User: How does this 90-residue minibinder sit on its target, a bacterial DUF4878 domain-containing protein?

Target: MTAQPGSAREAAERNAQAVMTGNLAQIMADITPEALTQLMQLGAAASGAGLSITSMPSITGYELTDLGPDGDAEVFQATFTSDAGTATLSAKWKQILGQWKITEVAVVSAQVGGSDTPPPPPPGQPGRGW

Starting design: EGESARRAARELRELLRRLSRREREVVMMILYRIFSLVYEGGEQLERRMKENPGSVPEEWRRMYRENKPIWREFKRFYLALRREVRRRAQ

This is the structural model for those sequences.
């Protein structure tokens, strides 16, 4: 189903695609300074936790969920998928001078990829691999 | 504005405390990739602004000027993060 022209959904999908492809021109058009500051604060808090990142992760996809209105904003969650797991962020979109823009972002949740939950054994190998 | 950012930071710290170590690593890996894409795009836009400003729409030039201090702070933040990630990979 194609998002309706001019809708918050259309803007959110365009933004998510811009994030996936690194299109800063579109990303900058979609975000307010306040939301960008929130993203930096998010990174600073995560970096301060002493994270050990040994490789650049690949983001392989995303899923947008429309949570509906919250006052004058439309709220979306974006779940980004990588080979290490998923992270869900939320964004509030408001119309500013006739253009939809992200005015607030937050982290919602995360799930670890399959390395912590071994798969069932393949057929013919009972009990091994657990 | 400042209050919204402070509230978001508090909510993030609470979430990060509840996440396992592995879950926090997943969040940071995905954020790091997103930050790297923003950084690369920002460098490209800065180059366009310097080398061919007429190719950048006026609205985009205005938004760049309005956000230049925050972009500069983000770039400083990202480069420090990238340096740390690269150091740990050695």
């Amino acid at each position: 189903m194609t998002a309706q022209p001019g809708s918050a959904r259309e803007a959110a999908e365009r933004n998510a695609q811009a994030v996936m492809t690194g299109n800063l021109a579109q990303i900058m058009a979609d975000i307010t300074p306040e939301a960008l500051t929130q993203l930096m604060q998010l990174g600073a808090a995560a970096s301060g936790a002493g994270l050990s990142i040994t490789s650049m992760p690949s983001i392989t996809g995303y899923e947008l969920t429309d949570l509906g209105p919250d006052g004058d904003a439309e709220v979306f969650q974006a779940t980004f998928t990588s080979d290490a797991g998923t992270a869900t962020l939320s964004a509030k979109w408001k119309q500013i001078l006739g253009q939809w823009k992200i005015t607030e972002v937050a982290v919602v949740s995360a799930q670890v990829g399959g390395s912590d939950t071994p798969p069932p054994p393949p057929p013919g190998q009972p009990g091994r691999g657990w | 504005e400042g209050e919204s950012a402070r509230r978001a930071a508090r909510e993030l710290r609470e979430l990060l405390r509840r996440l396992s170590r592995r879950e926090r690593e997943v969040v940071m890996m995905i954020l790091y990739r997103i930050f790297s894409l923003v950084y690369e795009g920002g460098e490209q836009l800065e180059r366009r602004m310097k080398e061919n400003p007429g190719s950048v729409p006026e609205e985009w030039r205005r938004m760049y000027r309005e956000n230049k201090p925050i972009w500069r702070e983000f770039k400083r933040f990202y480069l420090a993060l990238r340096r740390e990630v690269r150091r740990r990979a050695q």

Reply: It uses three helices. Helix 1 lies against target Q38, L42, A45 and V107. Helix 2 runs across a largely nonpolar surface that includes target I53, I59, F80 and A87, while helix 3 reaches target M28, P33 and M40. All structures and outcomes here are computed predictions, not measurements. Each trial is compared with the reference, the best design so far.

User: Binder R33 rests on target M56 and I59. Does R33D favour binding or disfavour it?

Reply: Neither, the prediction suggests. D33 loses target M56 but keeps I59 and hydrogen-bonds to its backbone, perhaps an even trade. The starting design remains the reference.

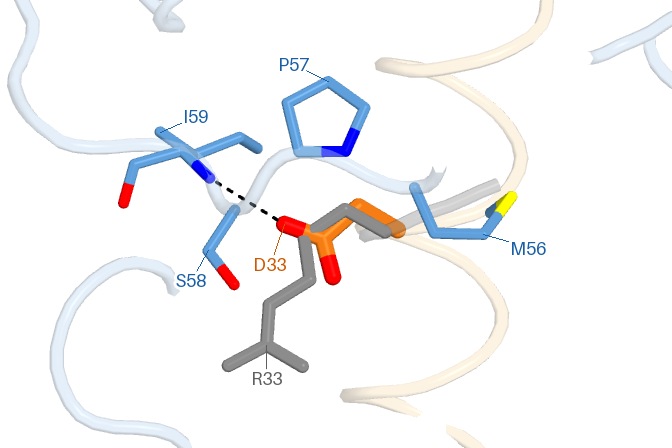
R33D, with the old side chain in gray, the new one in orange, and target M56, P57, S58 and I59 in blue. Only one of the repeated predictions is pictured each time, with dashes for its possible hydrogen bonds; a bond that most other predictions lack is treated as absent in the text.

User: Binder L15 touches target V107 and V108, while binder R88 meets target S52 and hydrogen-bonds to the L51 backbone. Does L15Y+R88Y leave binding unchanged?

Reply: Yes, predicted binding is about the same, and neither is kept. Y15 retains the packing and adds hydrogen bonds to the backbone of target V108 and S109. Y88 touches target L51 without the old bond. A gain may offset a loss, but the pair's effects cannot be separated.

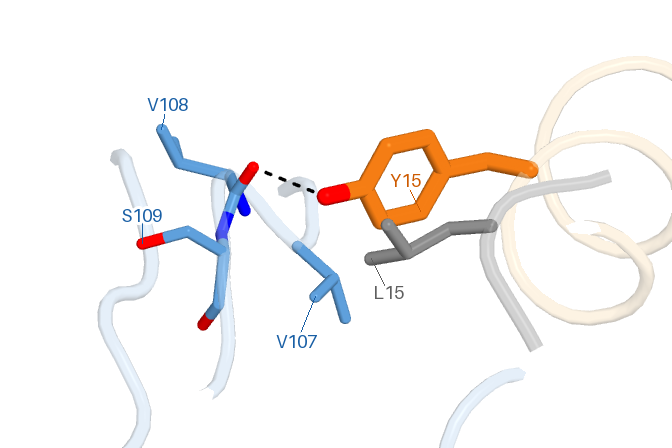
L15Y beside target V107, V108 and S109.

User: Binder L12, in helix 1, sits against target L42, A45 and V107. Assume L12F is introduced. Is binding predicted to drop?

Reply: No, it is predicted to rise greatly, and this variant becomes the reference. F12 touches target L42, A46 and V107, and binder L31 now reaches V107 too. The larger ring probably fills the nonpolar space between the target's helix and strand better than leucine does.

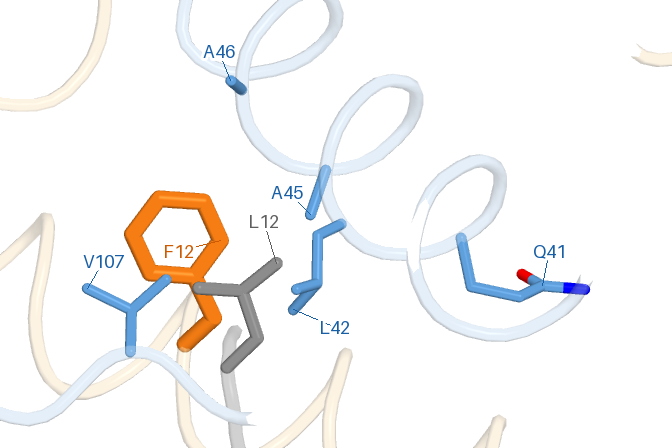
L12F among target L42, A45, A46 and V107.

User: In helix 2, binder I30 contacts target S82, T86 and A87. True or false: the I30V variant binds less tightly than the reference.

Reply: False; modelled binding is roughly equal, so I30 stays. V30 meets target F80 and A87, suggesting that these strands accept either branched nonpolar side chain.

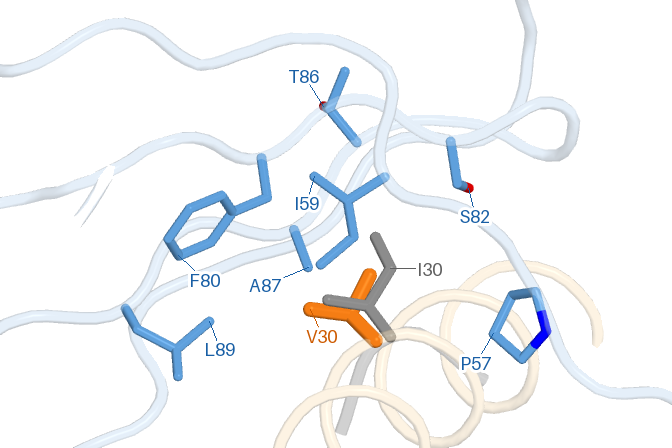
I30V with target F80, S82, T86 and A87.

User: Binder R22 leans on target V112. Does R22K favour binding or disfavour it?

Reply: Neither, by the prediction, and it is not carried forward. K22 keeps the positive charge but only grazes target V112, so that contact probably contributes little.

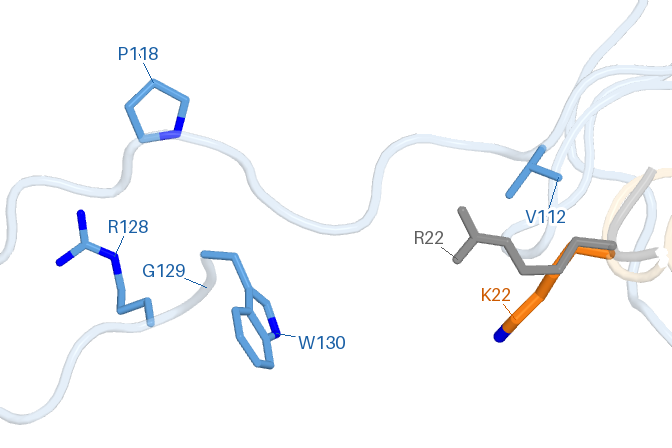
R22K with target V112, P118 and W130.

User: Binder L15 now touches just V107 on the target. Does L15F leave binding unchanged?

Reply: No, predicted binding falls sharply, so L15 stays. F15 reaches target V107, V108 and S109, but helix 2 loses contacts with target P57, V19 and L24. The ring may disturb the binder's seating. Tyrosine's hydrogen bonds could explain why it is tolerated here, though that variant also carries R88Y and lacks F12.

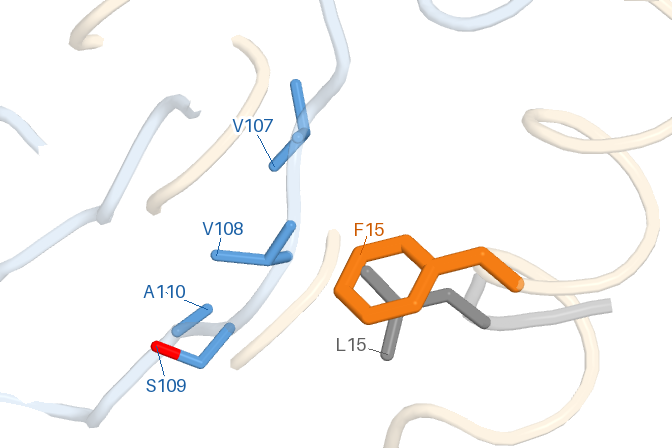
L15F beside target V107, V108, S109 and A110.

User: Binder L45, in helix 2, has no consistent target contact in the reference. If L45D is introduced, is binding predicted to drop?

Reply: Yes, it is predicted to drop steeply, and L45 is retained. D45 skims target L24 and A25, while binder L37 loses target V19 and L24. A charge near this nonpolar patch may be costly, or aspartate, a poor helix former, may unsettle helix 2.

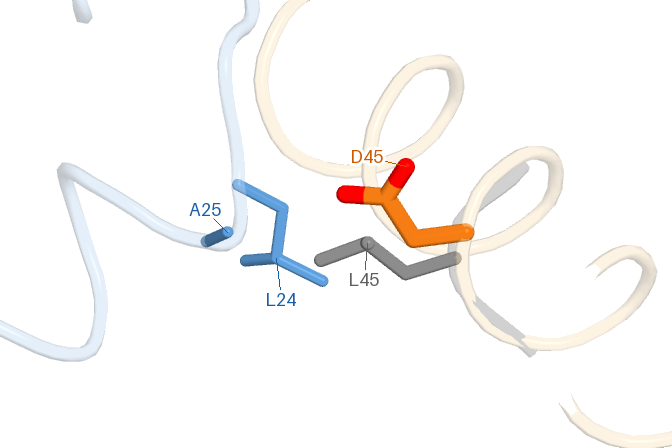
L45D near target L24 and A25, with the old binder laid onto the new pose.

User: Binder R21, early in helix 2, also lacks a regular partner. True or false: R21M binds less tightly than the reference.

Reply: False; computed binding is about equal, and the reference stands. M21 finds no lasting contact either, which may explain why losing the charge matters little.

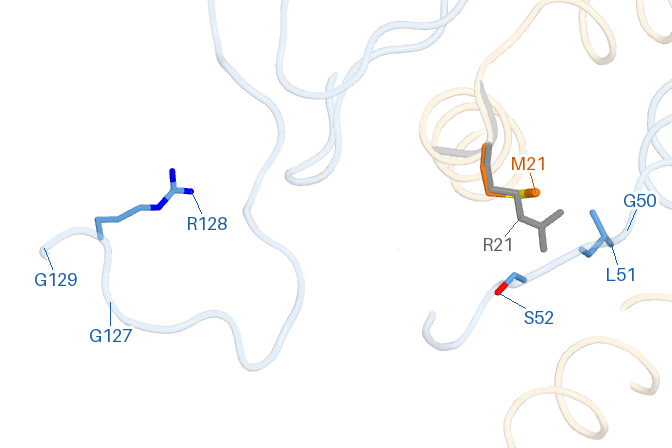
R21M with target G50, L51 and S52.

User: Binder E23 lies against target A110 and V112. Is E23A favourable or unfavourable for binding?

Reply: Neither, it seems from the prediction, so E23 stays. A23 only brushes the same residues. The longer side chain appears dispensable at this edge of the interface.

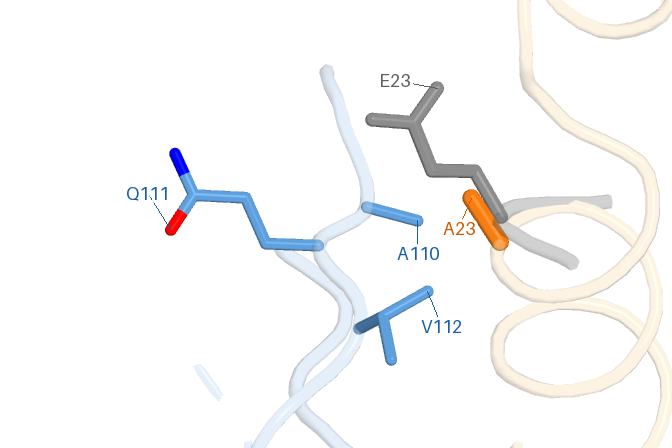
E23A beside target A110, Q111 and V112.

User: Binder A5 touches target Q38, and binder F12 touches target L42, A46 and V107. Does A5Q+F12L leave binding as it is?

Reply: No, modelled binding goes far down, and the pair is dropped. The binder shifts, with Q5 just reaching target E34 and L12 lying on target A106. Losing the ring is a likely cause, given the result for L12F alone, but A5Q may contribute.

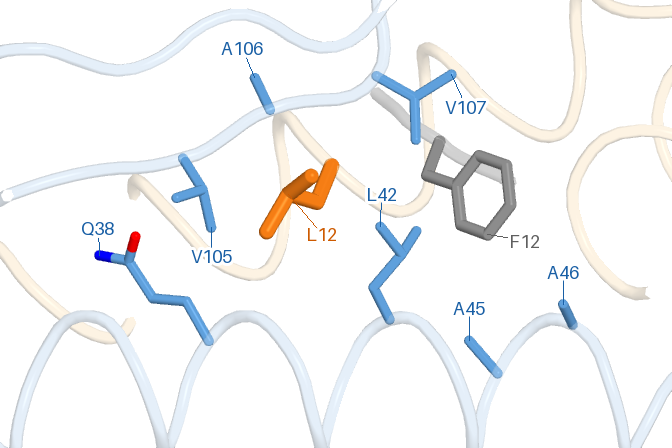
F12L among target L42, A46, A106 and V107.

User: Binder V38 contacts target I31, and binder V85, in helix 3, contacts target I53. With V38L+V85A, is binding predicted to drop?

Reply: No, it is predicted to stay level, and both valines remain. L38 touches target I27 as well as I31, and A85 still meets target I53. Both sites stay nonpolar, which may be enough.

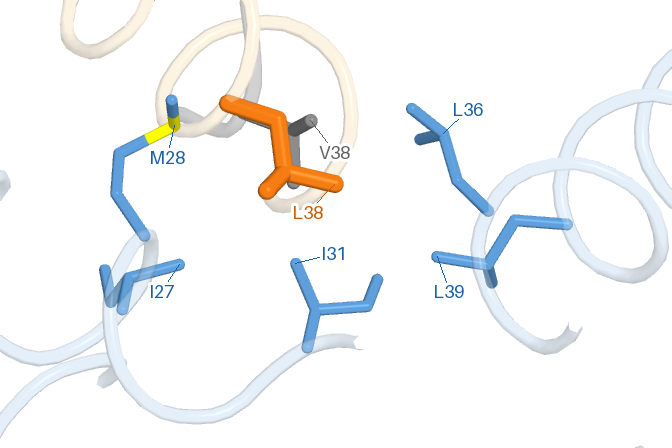
V38L with target I27, I31, L36 and L39.

User: Binder R24 rests on target L51, and binder M28 on target A46, L51 and I53. True or false: R24L+M28V weakens binding.

Reply: False; expected binding is much the same, and neither is adopted. Both new side chains keep those partners, although the binder shifts and its F12 exchanges target V107 for A49. This target loop seems to accommodate different nonpolar shapes.

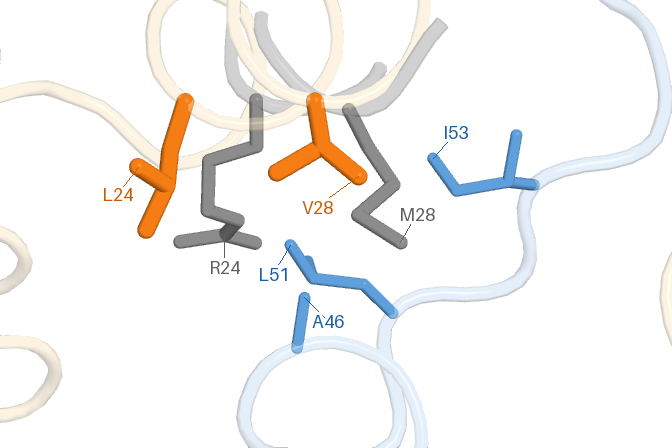
R24L+M28V against target A46, L51 and I53.

User: Binder E1, at the chain's tip, has no stable contact in the reference, and binder A9 touches target Q41. Does E1S+A9G favour binding or disfavour it?

Reply: It favours predicted binding, and the pair joins L12F in the reference. S1 lightly touches target E34, and G9 grazes target Q41, L42 and A45. Serine may relieve repulsion from target E34, or glycine may let helix 1 settle closer. Neither substitution is tested alone, so neither gets the credit.

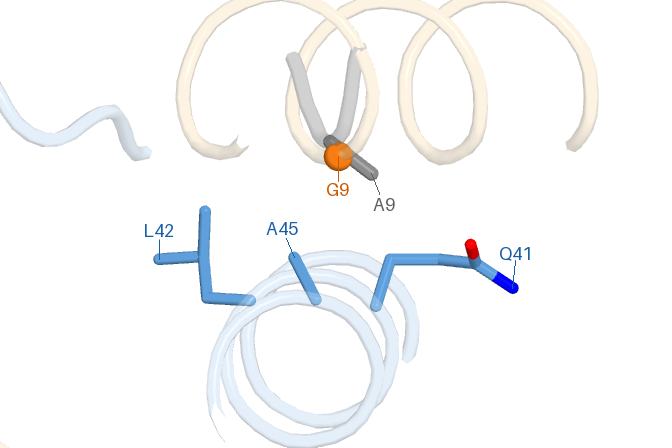
A9G beside target Q41, L42 and A45.

User: Binder R22 still lies on target V112. Does reversing its charge with R22D leave binding unchanged?

Reply: Yes, essentially unchanged in the prediction, so R22 stays. D22 also touches target V112. With arginine, lysine and aspartate faring alike, charge seems unimportant here.

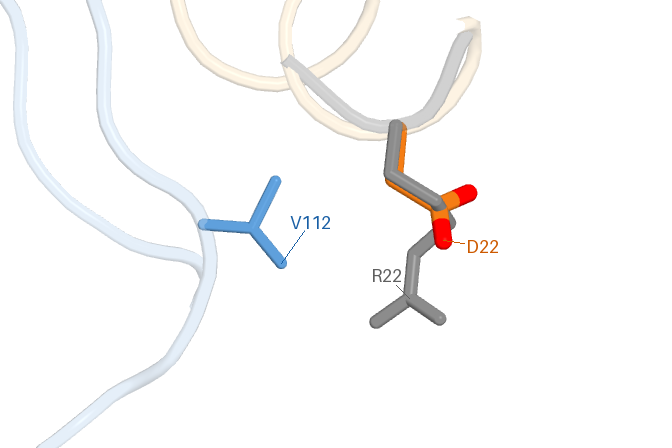
R22D beside target V112.

User: Binder V26 covers target A84, G85, T86 and V112, while binder E59 hardly reaches target Q99 and K101. Assuming V26A+E59L, is binding predicted to drop?

Reply: No, it is predicted to hold steady, and the reference is unchanged. A26 keeps only target A84 and G85, while L59 settles against target Q99 and K101. Packing gained at one site may balance packing lost at the other.

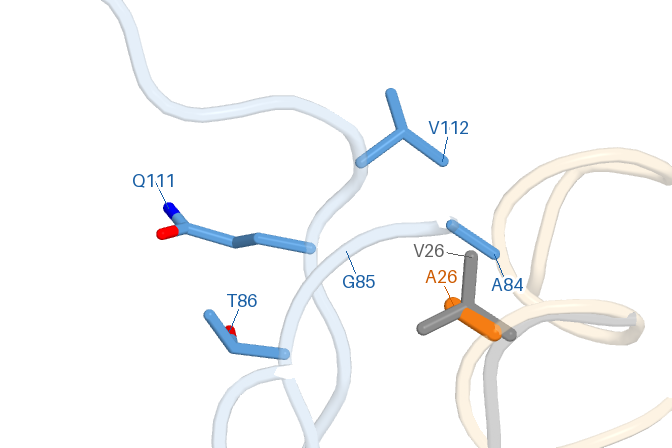
V26A with target A84, G85, T86 and V112.

User: Binder R33 now contacts target M56, P57 and I59. True or false: the R33P variant binds less tightly than the reference.

Reply: False; it is predicted to bind more tightly and becomes the reference. P33 sits on target P57 and I59, the binder shifts, and binder M29 forms a backbone-to-backbone hydrogen bond with target S58. Proline often bends a helix and leaves the carbonyl four residues earlier without its usual partner, which may free M29 for that bond. The level result for R33D suggests that simply removing arginine is not enough.

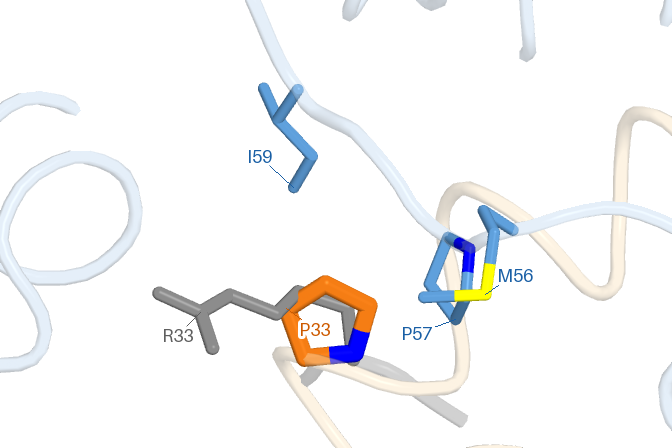
R33P beside target M56, P57 and I59.

User: Which design ranks best overall?

Reply: The one carrying E1S+A9G+L12F+R33P. It ranks far above the start and has a confidently predicted interface, though whether it really binds is unknown.

Its sequence: SGESARRAGREFRELLRRLSRREREVVMMILYPIFSLVYEGGEQLERRMKENPGSVPEEWRRMYRENKPIWREFKRFYLALRREVRRRAQ

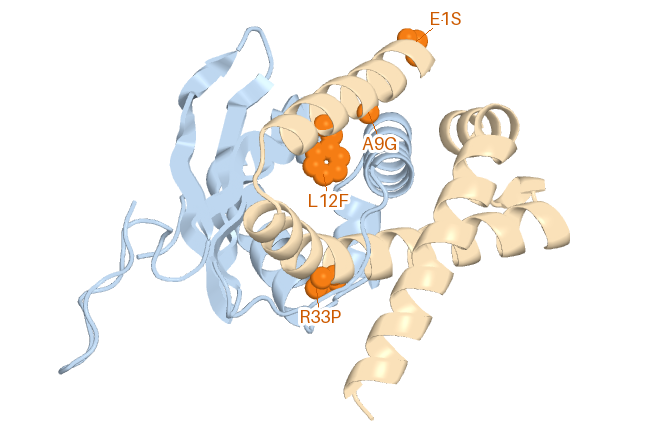
The whole final complex, with the target pale blue, the binder pale orange and side chains that differ from the start as orange spheres.

User: What does this target want from a binder?

Reply: The predictions favour broad nonpolar packing. The clearest preferences are phenylalanine at binder position 12, against target L42 and V107, and proline at 33, against target P57 and I59. Serine at 1 and glycine at 9 are favoured as a pair.

Around these, binder I30 covers the target strands near F80 and A87, where valine also serves. Binder L37 meets target L24 and I27, and binder W60, F74 and F77 lay rings along the target's helices, though no trial varies those residues. Binder positions 21 to 23 tolerate changes of charge.

The predictions favour keeping leucine at binder positions 15 and 45. They argue against phenylalanine at 15, aspartate at 45 and giving up the ring at 12.